Designing a nanobody against ribosomal RNA large subunit methyltransferase H

How does a binder grip a surface that mixes greasy side chains with polar groups? At this site on ribosomal RNA large subunit methyltransferase H, from Eubacteriales, a proline-rich loop bearing a tryptophan lies beside strands carrying isoleucines and a glutamate. Covering the nonpolar parts releases water, but polar atoms buried along with them need new hydrogen-bond partners.

Target sequence: MNIICISPLKKLDSPYAEAVREYEKRLGRYCKIKLFSTKSAPPWSPAAEILTITSGLAGAPMLSSEEFAARLAQYGLNGQTRLHFILADGPAVSENCLSLSHAQLSQPLLTVLLYEQIYRAFRIIHRHSYHK

Starting nanobody: QVQLVETGGGSVQAGDSLTLSCAASERISNLQAIGWYRQVPGKEREPVAALYIAVGITNYADSVEGRFTISRDNAKNTMYLRMSSLKPEDTAVYYCAANRRRGGGPPTPYWGQGTQVTVSS

A model of the two together, with the target as the first chain:
Amino acid sequence: MNIICISPLKKLDSPYAEAVREYEKRLGRYCKIKLFSTKSAPPWSPAAEILTITSGLAGAPMLSSEEFAARLAQYGLNGQTRLHFILADGPAVSENCLSLSHAQLSQPLLTVLLYEQIYRAFRIIHRHSYHK
Amino acid sequence: QVQLVETGGGSVQAGDSLTLSCAASERISNLQAIGWYRQVPGKEREPVAALYIAVGITNYADSVEGRFTISRDNAKNTMYLRMSSLKPEDTAVYYCAANRRRGGGPPTPYWGQGTQVTVSS
């Protein structure tokens, strides 16, 4: 699976950049994942699945770690090879977003939280595959 | 099923401006993303510009950055590509493309019929 995360920030500062790099290393066993700014991101592909990520948006659905893992597993079963996570910058349409927190988070923290949740999701998926 | 209809193509000279329109058969707010591709005969379609709907973020190919602007009018269900400082290498058939919010099957891109843009020296 090829995962692209798109951030409204030009650059992630320390210590957040370091945290993201650590998750990227750990995720290398499961997927190809890279963080881009909106300007540096690869061109949009109509075949890619898109998930918009936010925090603190009333009405936006929230998932447990198990529900998020099930979503990622379903993409794999459907033959999805490309997934774009777009980190929202400001107001977004709530029914088209996934919220990672009831509290509003800064972009650096939301980015790290997204990476943690992706990593946790692959750990859950891998564990279920072994126990089948 | 989403239908997309492009208009506004034509012949212009290098340095001119042109605006393309893409009318969508459903509300643009129901799409994940919408954008423009172009194709020169004998080559594959290449991406030009895109708009990520939920967040309003735009994305451009390097070759058009700073010259082209994507925008939308939700009331008219229409997306626009304003092209300025046109070059002969911008000559192509321009296609509108969209990806609908996934509802249980694999994502299927929707394409318009295309509109010709010709830029003379």
């Amino acid at each position: 699976m090829n995962i692209i995360c798109i951030s409204p920030l030009k650059k992630l500062d320390s210590p957040y950049a370091e945290a993201v790099r650590e998750y990227e290393k750990r995720l290398g066993r499961y997927c190809k994942i890279k963080l881009f700014s909106t300007k540096s991101a690869p061109p949009w592909s109509p075949a890619a699945e898109i998930l918009t990520i936010t925090s603190g948006l009333a009405g936006a659905p929230m998932l447990s770690s198990e529900e998020f893992a099930a979503r990622l597993a379903q993409y794999g079963l459907n033959g999805q090879t490309r997934l774009h996570f777009i980190l929202a910058d400001g107001p977004a349409v709530s029914e088209n977003c996934l919220s990672l927190s009831h509290a509003q988070l800064s972009q650096p923290l939301l980015t790290v939280l997204l990476y943690e949740q992706i990593y946790r999701a692959f750990r859950i998926i891998h564990r279920h595959s072994y126990h089948k | 099923q989403v239908q997309l209809v492009e208009t506004g193509g034509g012949s212009v000279q290098a340095g001119d401006s042109l605006t393309l329109s893409c009318a969508a058969s459903e509300r643009i707010s129901n799409l994940q993303a919408i954008g423009w591709y172009r194709q020169v005969p004998g080559k594959e379609r290449e991406p030009v510009a895109a708009l990520y709907i939920a967040v309003g973020i735009t994305n451009y190919a390097d070759s058009v950055e700073g010259r082209f602007t994507i925008s939308r009018d939700n009331a008219k269900n229409t997306m626009y590509l304003r092209m300025s400082s046109l070059k002969p290498e911008d000559t192509a058939v321009y296609y509108c493309a969209a990806n609908r919010r996934r509802g249980g099957g694999p994502p299927t891109p929707y394409w318009g019929q295309g509109t010709q843009v010709t830029v003379s020296s």

All structures and binding effects here are computed estimates that only experiments could confirm. Numbering runs sequentially along each chain, without an antibody scheme. Every change is in the binder, and each variant is compared with the parent sequence, the best design up to that point.

1. Binder Ala97 rests against target Trp44, and Arg101, also in CDR3, against target Asn96. Is binding preserved with Ala97Leu and Arg101Thr? Yes, it is predicted to be essentially preserved, and the parent sequence stays. Leu97 still meets Trp44, while Thr101 lies against target Glu49. Binder Gln32 and Asn99 lose hydrogen bonds to Glu49 and Pro46, and Tyr37 stops packing on Trp44, so gains and losses may cancel.

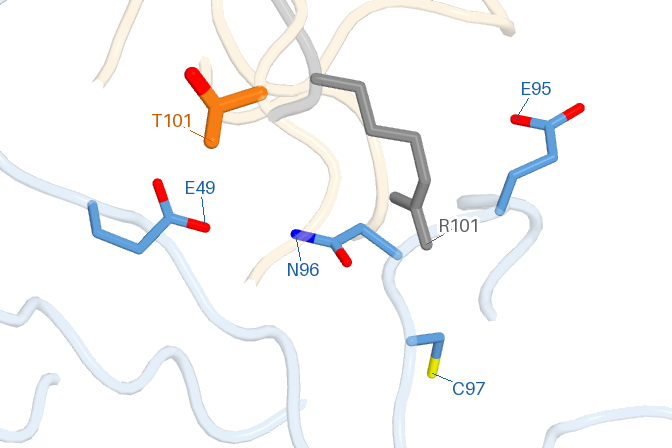
Arg101Thr near target Glu49 and Asn96, with the old side chain in gray, the new one in orange and target residues in blue. Here and below, any dashes link polar atoms that lie close in one sampled model; some don't hold up in repeat predictions, and the text doesn't count them.

2. Ala33 in CDR1 sits against target Trp44. With Ala33Lys, is binding tightened or loosened? Greatly loosened, by the look of the prediction, which finds no reliable placement for the binder. A long, charged side chain probably cannot fit where a methyl group meets the indole ring.

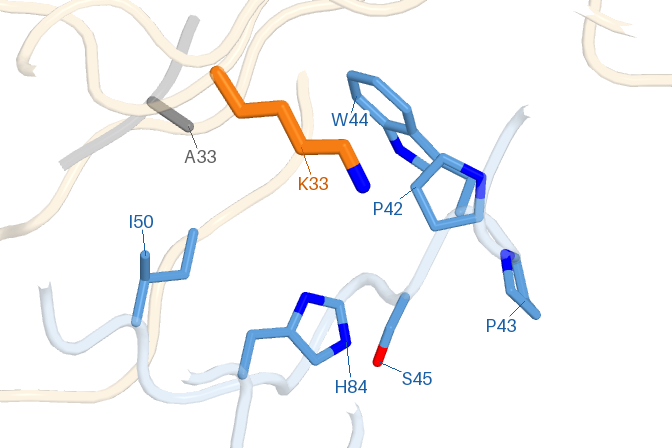
Ala33Lys near target Trp44, Ile50 and His84.

3. Tyr52 in CDR2 contacts target Ile6, Trp44, Ile50 and Ile86, while Pro106 in CDR3 grazes Gln80. Do Tyr52Met and Pro106Met damage binding? They do; predicted binding suffers, and the arrangement of the complex becomes uncertain. Flexible methionine may fill the hydrophobic patch less well than a flat ring, though either change could be responsible.

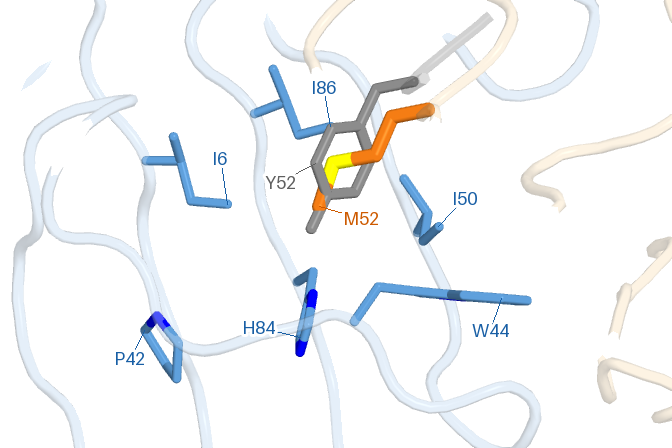
Tyr52Met near target Ile6, Trp44, Ile50 and Ile86.

4. Tyr52 lies on that same patch, whereas CDR3's Arg102 has no lasting contact with the target. If Tyr52Phe and Arg102Tyr went in, would the complex be more or less stable? Much less stable, the model predicts, and no dependable structure emerges. Phenylalanine keeps the ring, so the missing hydroxyl or an indirect effect of replacing Arg102 may be the cause.

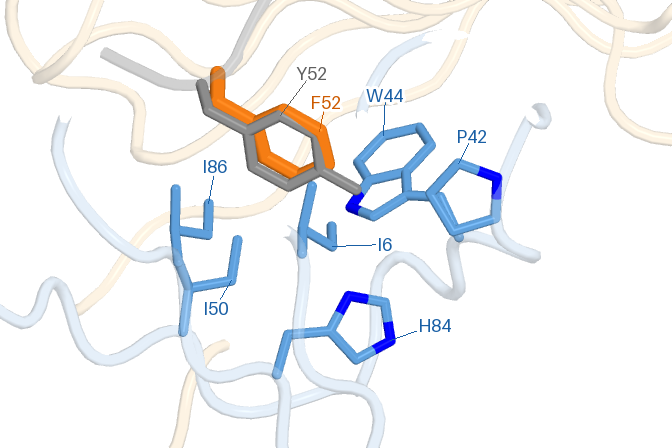
Tyr52Phe near target Trp44, Ile50 and Ile86.

5. Besides Tyr52 on its patch and the free Arg102, the binder has Ala97 against target Trp44 and Ala98 brushing Trp44 and Pro46. Is combining Tyr52Phe, Ala97Ser, Ala98Ser and Arg102Val worth it? Probably not; binding is predicted to fall, with no clear docking position. Serines may be too polar beside the tryptophan, but this variant again removes both Tyr52's hydroxyl and Arg102, so blame cannot be assigned.

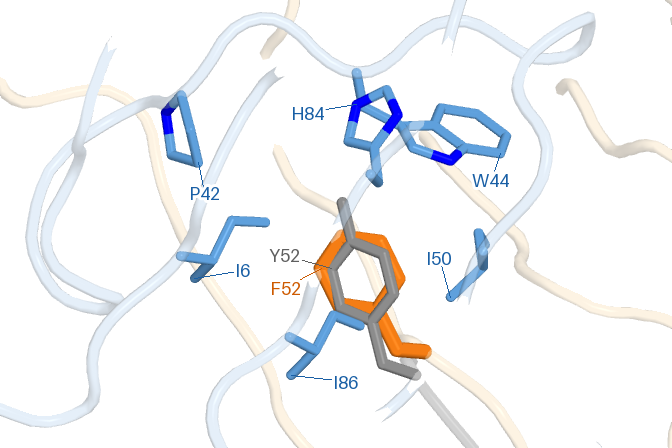
Tyr52Phe with target Ile6, Pro42, Trp44 and His84.

6. Ala33 touches target Trp44, and Asn59 in CDR2 hydrogen-bonds to the backbone of target Ala41. Are Ala33Arg and Asn59Val predicted to strengthen or weaken binding? To weaken it sharply, leaving the binder's position unresolved. Arginine probably crowds Trp44 as lysine would, and valine's side chain cannot form hydrogen bonds.

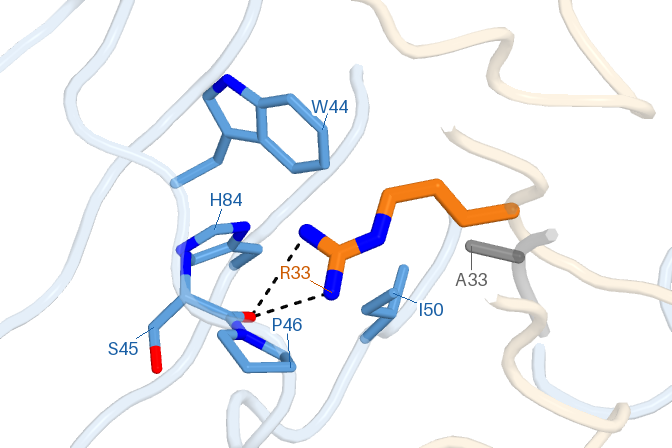
Ala33Arg near target Trp44, Pro46 and Ile50.

7. Gln32 in CDR1 hydrogen-bonds to target Glu49 and the backbone of Ile50, and also leans on Ile50. Pro109 in CDR3 rests on target Pro46. Is binding preserved with Gln32Arg and Pro109Ala? No, predicted binding is reduced, and the modelled complex is unreliable. Arginine could in principle pair with Glu49 but may not match the amide's geometry, while alanine offers Pro46 less surface.

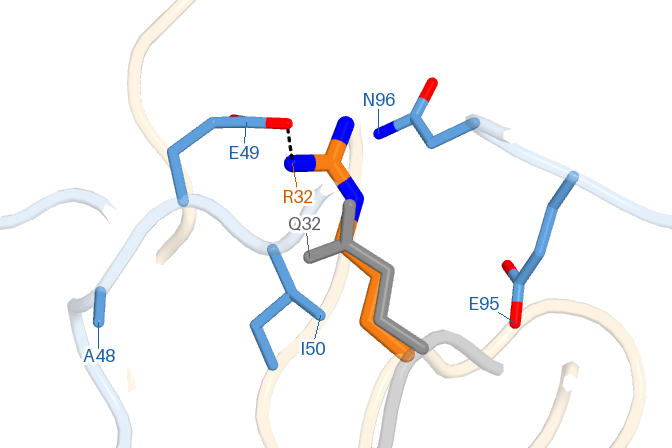
Gln32Arg near target Glu49 and Ile50.

8. Pro109 meets target Pro46 ring to ring. With Pro109Leu alone, is binding tightened or loosened? Considerably loosened, it appears, as the prediction no longer settles on a binding position. Leucine is also nonpolar, so proline's compact shape or its restraint on the CDR3 backbone is probably what matters.

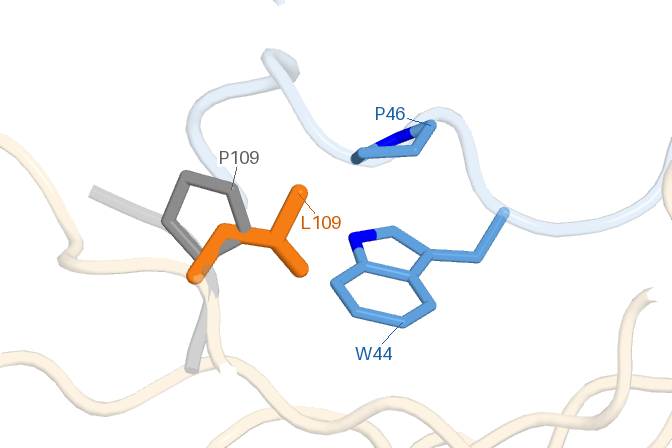
Pro109Leu near target Trp44 and Pro46.

9. Ala33 lies against target Trp44, and Arg102 has no steady partner. Do Ala33Met and Arg102Ile damage binding? They do; computed binding drops, without a trustworthy structure to inspect. Methionine is uncharged, which suggests that bulk itself is a problem at position 33, although the change at 102 may contribute.

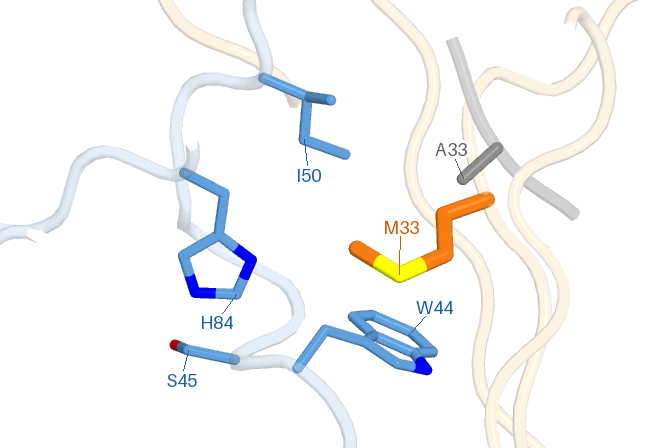
Ala33Met near target Trp44, Ile50 and His84.

10. Pro106 only skims target Gln80. If Pro106Gln went in, would the complex be more or less stable? More stable, according to the prediction, and this variant becomes the parent sequence. Gln106 lies against target Asn78 and hydrogen-bonds to its backbone, while binder Ile57 eases off target Thr38. The gain likely comes from giving this part of CDR3 a polar attachment.

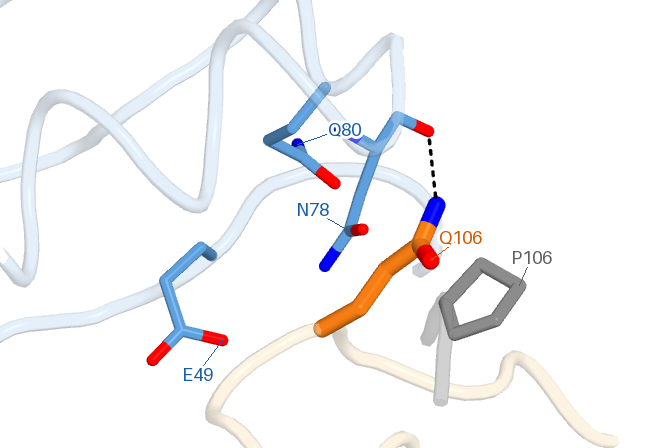
Pro106Gln near target Asn78 and Gln80.

11. Val55 in CDR2 contacts target Ala88, and Gly104 in CDR3 has no consistent partner. Are Val55Ala and Gly104Asn worth it? Probably, yes. A gain in binding is predicted, and both are carried forward. Ala55 rests on target Ile86, Asn104 makes a backbone hydrogen bond with target Asn78, and binder Pro107 now meets Ala47. A closer CDR2 fit or a better-anchored CDR3 could explain the gain.

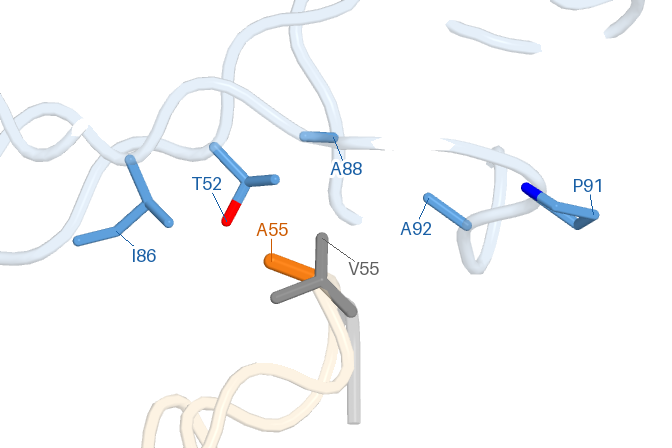
Val55Ala near target Ile86 and Ala88.

12. In the current parent sequence, Tyr52 spans target Trp44, Ile50 and Ile86. Is Tyr52Thr predicted to strengthen or weaken binding? To weaken it greatly, with no convincing placement of the binder. Threonine keeps a hydroxyl but is probably too short to bridge the patch. Together with the other substitutions here, this suggests that the whole tyrosine side chain is useful.

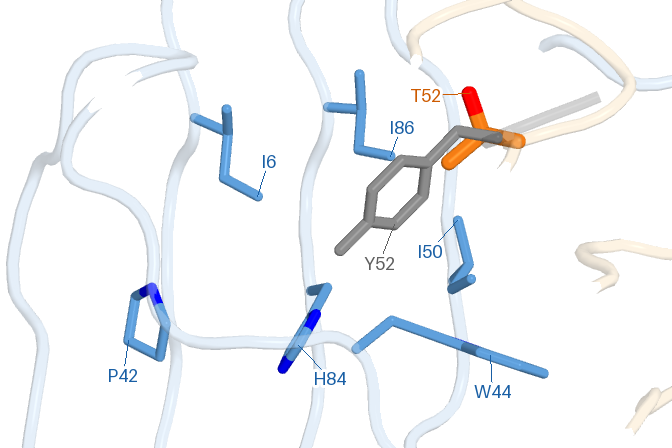
Tyr52Thr near target Trp44, Ile50 and Ile86.

13. In CDR1, Ser29 makes a backbone hydrogen bond with target Asn96, and Ile34 brushes Trp44. Asn59 now only skirts target Thr38 and the stretch from Ala41 to Trp44, while Pro107 contacts Ala47, Ala48, Glu49 and Gln80. Is binding preserved with Ser29Asn, Ile34Val, Asn59Trp and Pro107Leu? Preserved and improved, in the prediction, so all four enter the parent sequence. Asn29 keeps the bond and adds contact with target Val93, Val34 remains marginal, and Leu107 covers Ala47 and Ala48. Trp59 lies on target Pro43 and hydrogen-bonds to Ala41's backbone. Binder Ala54 gains a backbone bond with Ala92, while Arg101 and Gln106 lose their bonds to Ile50 and Asn78. An aromatic ring on proline is plausibly favorable, but no change can be credited alone.

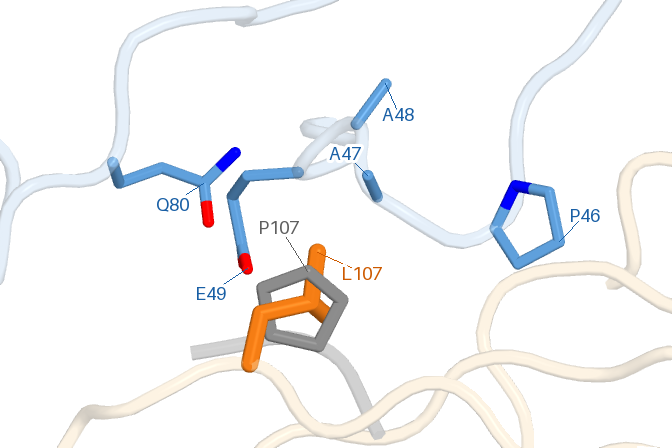
Pro107Leu near target Ala47, Ala48, Glu49 and Gln80.

14. Val34 scarcely reaches target Trp44, and Leu107 covers Ala47 and Ala48. With Val34Tyr and Leu107Met, is binding tightened or loosened? Loosened, by the look of the model. Tyr34 gains no real hold on Trp44, and Met107 trades the alanines for target Glu49. Losing that nonpolar match may hurt, as may forcing a large ring into position 34.

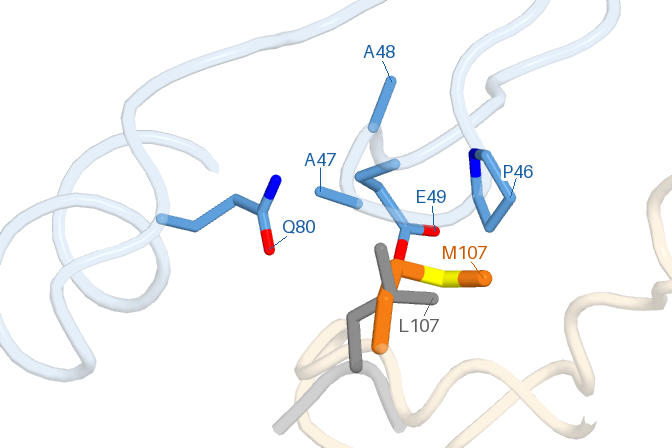
Leu107Met near target Ala47, Ala48 and Glu49.

15. Ile57 in CDR2 lightly touches target Thr38 and Ile86, and Gln106 lies against Asn78. Do Ile57Ser and Gln106Pro damage binding? They don't; predicted binding improves, and this becomes the parent sequence. Ser57 just brushes Ile86, the restored Pro106 just brushes Asn78, and binder Arg101 gains packing on target Glu49. These contacts do not readily explain the gain, though Gln106 has already lost its hydrogen bond and may be dispensable.

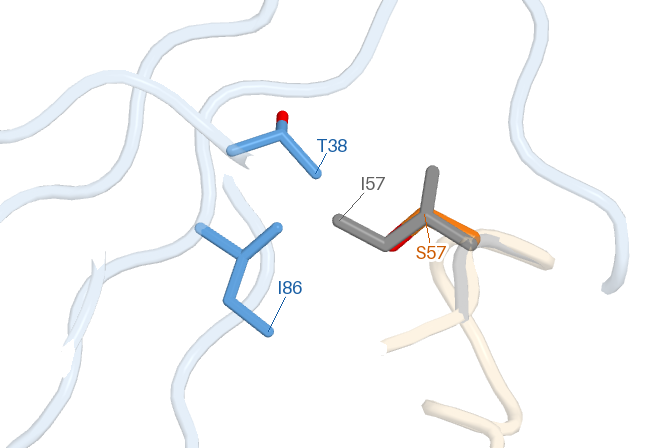
Ile57Ser near target Thr38 and Ile86.

16. Gly35 in CDR1 makes only faint contact with target Trp44. If Gly35Leu went in, would the complex be more or less stable? Far less stable, the prediction says. Leu35 does reach Trp44, but binder Tyr37, Ala50 and Ala97 all lose their packing on it. The leucine probably occupies the space that lets the indole settle into the binder.

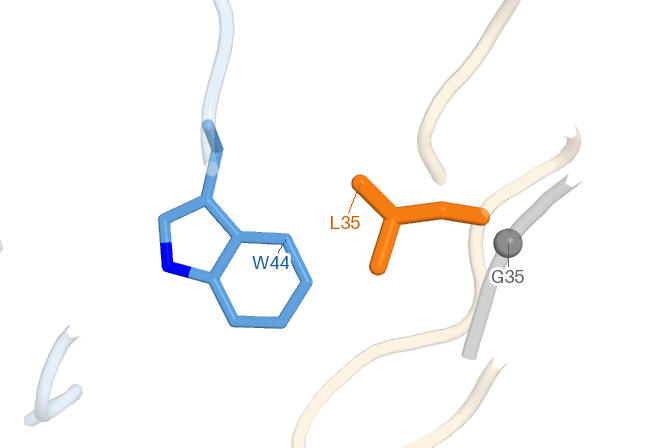
Gly35Leu beside target Trp44.

17. Ala55 rests on target Ile86, Asn104 makes a backbone bond with Asn78, Pro106 grazes Asn78, and Leu107 covers Ala47, Ala48 and Glu49. Are Ala55Ser, Asn104Thr, Pro106Leu and Leu107His worth it? Probably not; binding is predicted to fall steeply. Thr104 keeps the bond and reaches target Arg71 and Gln74, Leu106 meets Asn78, and His107 hydrogen-bonds with Pro46, Glu49 and Gln80. However, Ser55 has only glancing contacts, and binder Arg101, while gaining a bond to Asn96, loses its salt bridge with Glu49 and its packing on Glu49 and Tyr75. The new polar contacts may not repay those losses and the cost of shedding water.

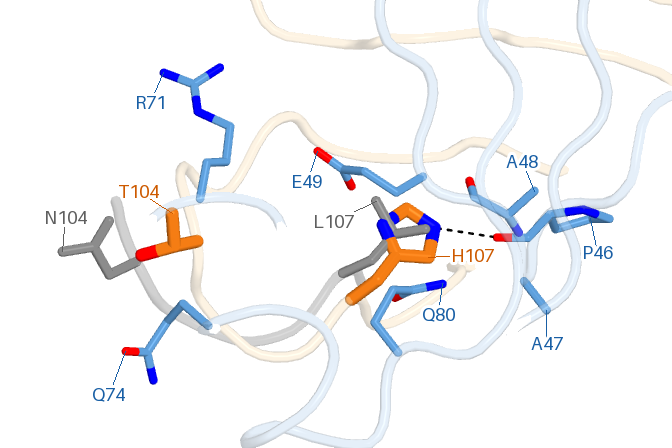
Leu107His and Asn104Thr near target Pro46, Glu49, Arg71, Gln74 and Gln80.

The best design overall is variant 15, which has a confidently modelled interface and is predicted to bind far better than the start. It carries Ser29Asn, Ile34Val, Val55Ala, Ile57Ser, Asn59Trp, Gly104Asn and Pro107Leu.

Final sequence: QVQLVETGGGSVQAGDSLTLSCAASERINNLQAVGWYRQVPGKEREPVAALYIAAGSTWYADSVEGRFTISRDNAKNTMYLRMSSLKPEDTAVYYCAANRRRGNGPLTPYWGQGTQVTVSS

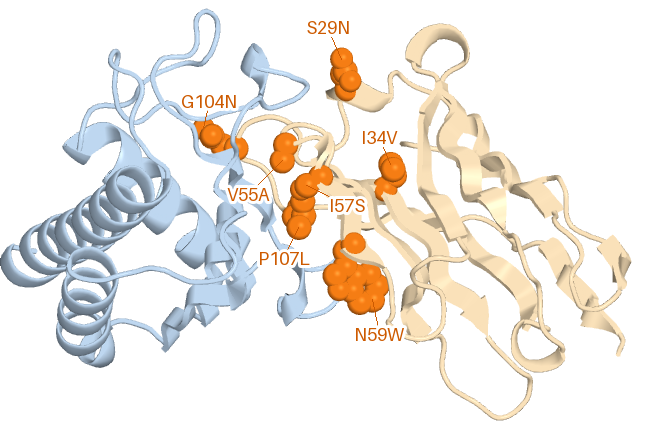
The whole final complex, with the target in pale blue, the binder in pale orange and side chains that differ from the start as orange spheres.

So what does this target want from a binder? The predictions favor room for target Trp44, with small binder Ala33 and Gly35 leaving a pocket lined by Tyr37, Ala50, Ala97 and Asn99. They favor tyrosine at 52 across target Trp44, Ile50 and Ile86, and proline at 109 against Pro46. The best design also puts nonpolar surface on target Pro43, Ala47 and Ile86 through Trp59, Leu107 and Ala55, although these arrive alongside other changes.

Around that core, the favored design pairs binder Gln32 and Arg101 with target Glu49, and binder Glu65 with target Lys39. Backbone hydrogen bonds tie binder Asn29 to Asn96, Ala54 to Ala92 and Val93, and Asn104 and Gly105 to Asn78. The predictions argue against bulk at 33 or 35, against replacing Tyr52 or Pro109, and against adding contacts that displace existing ones.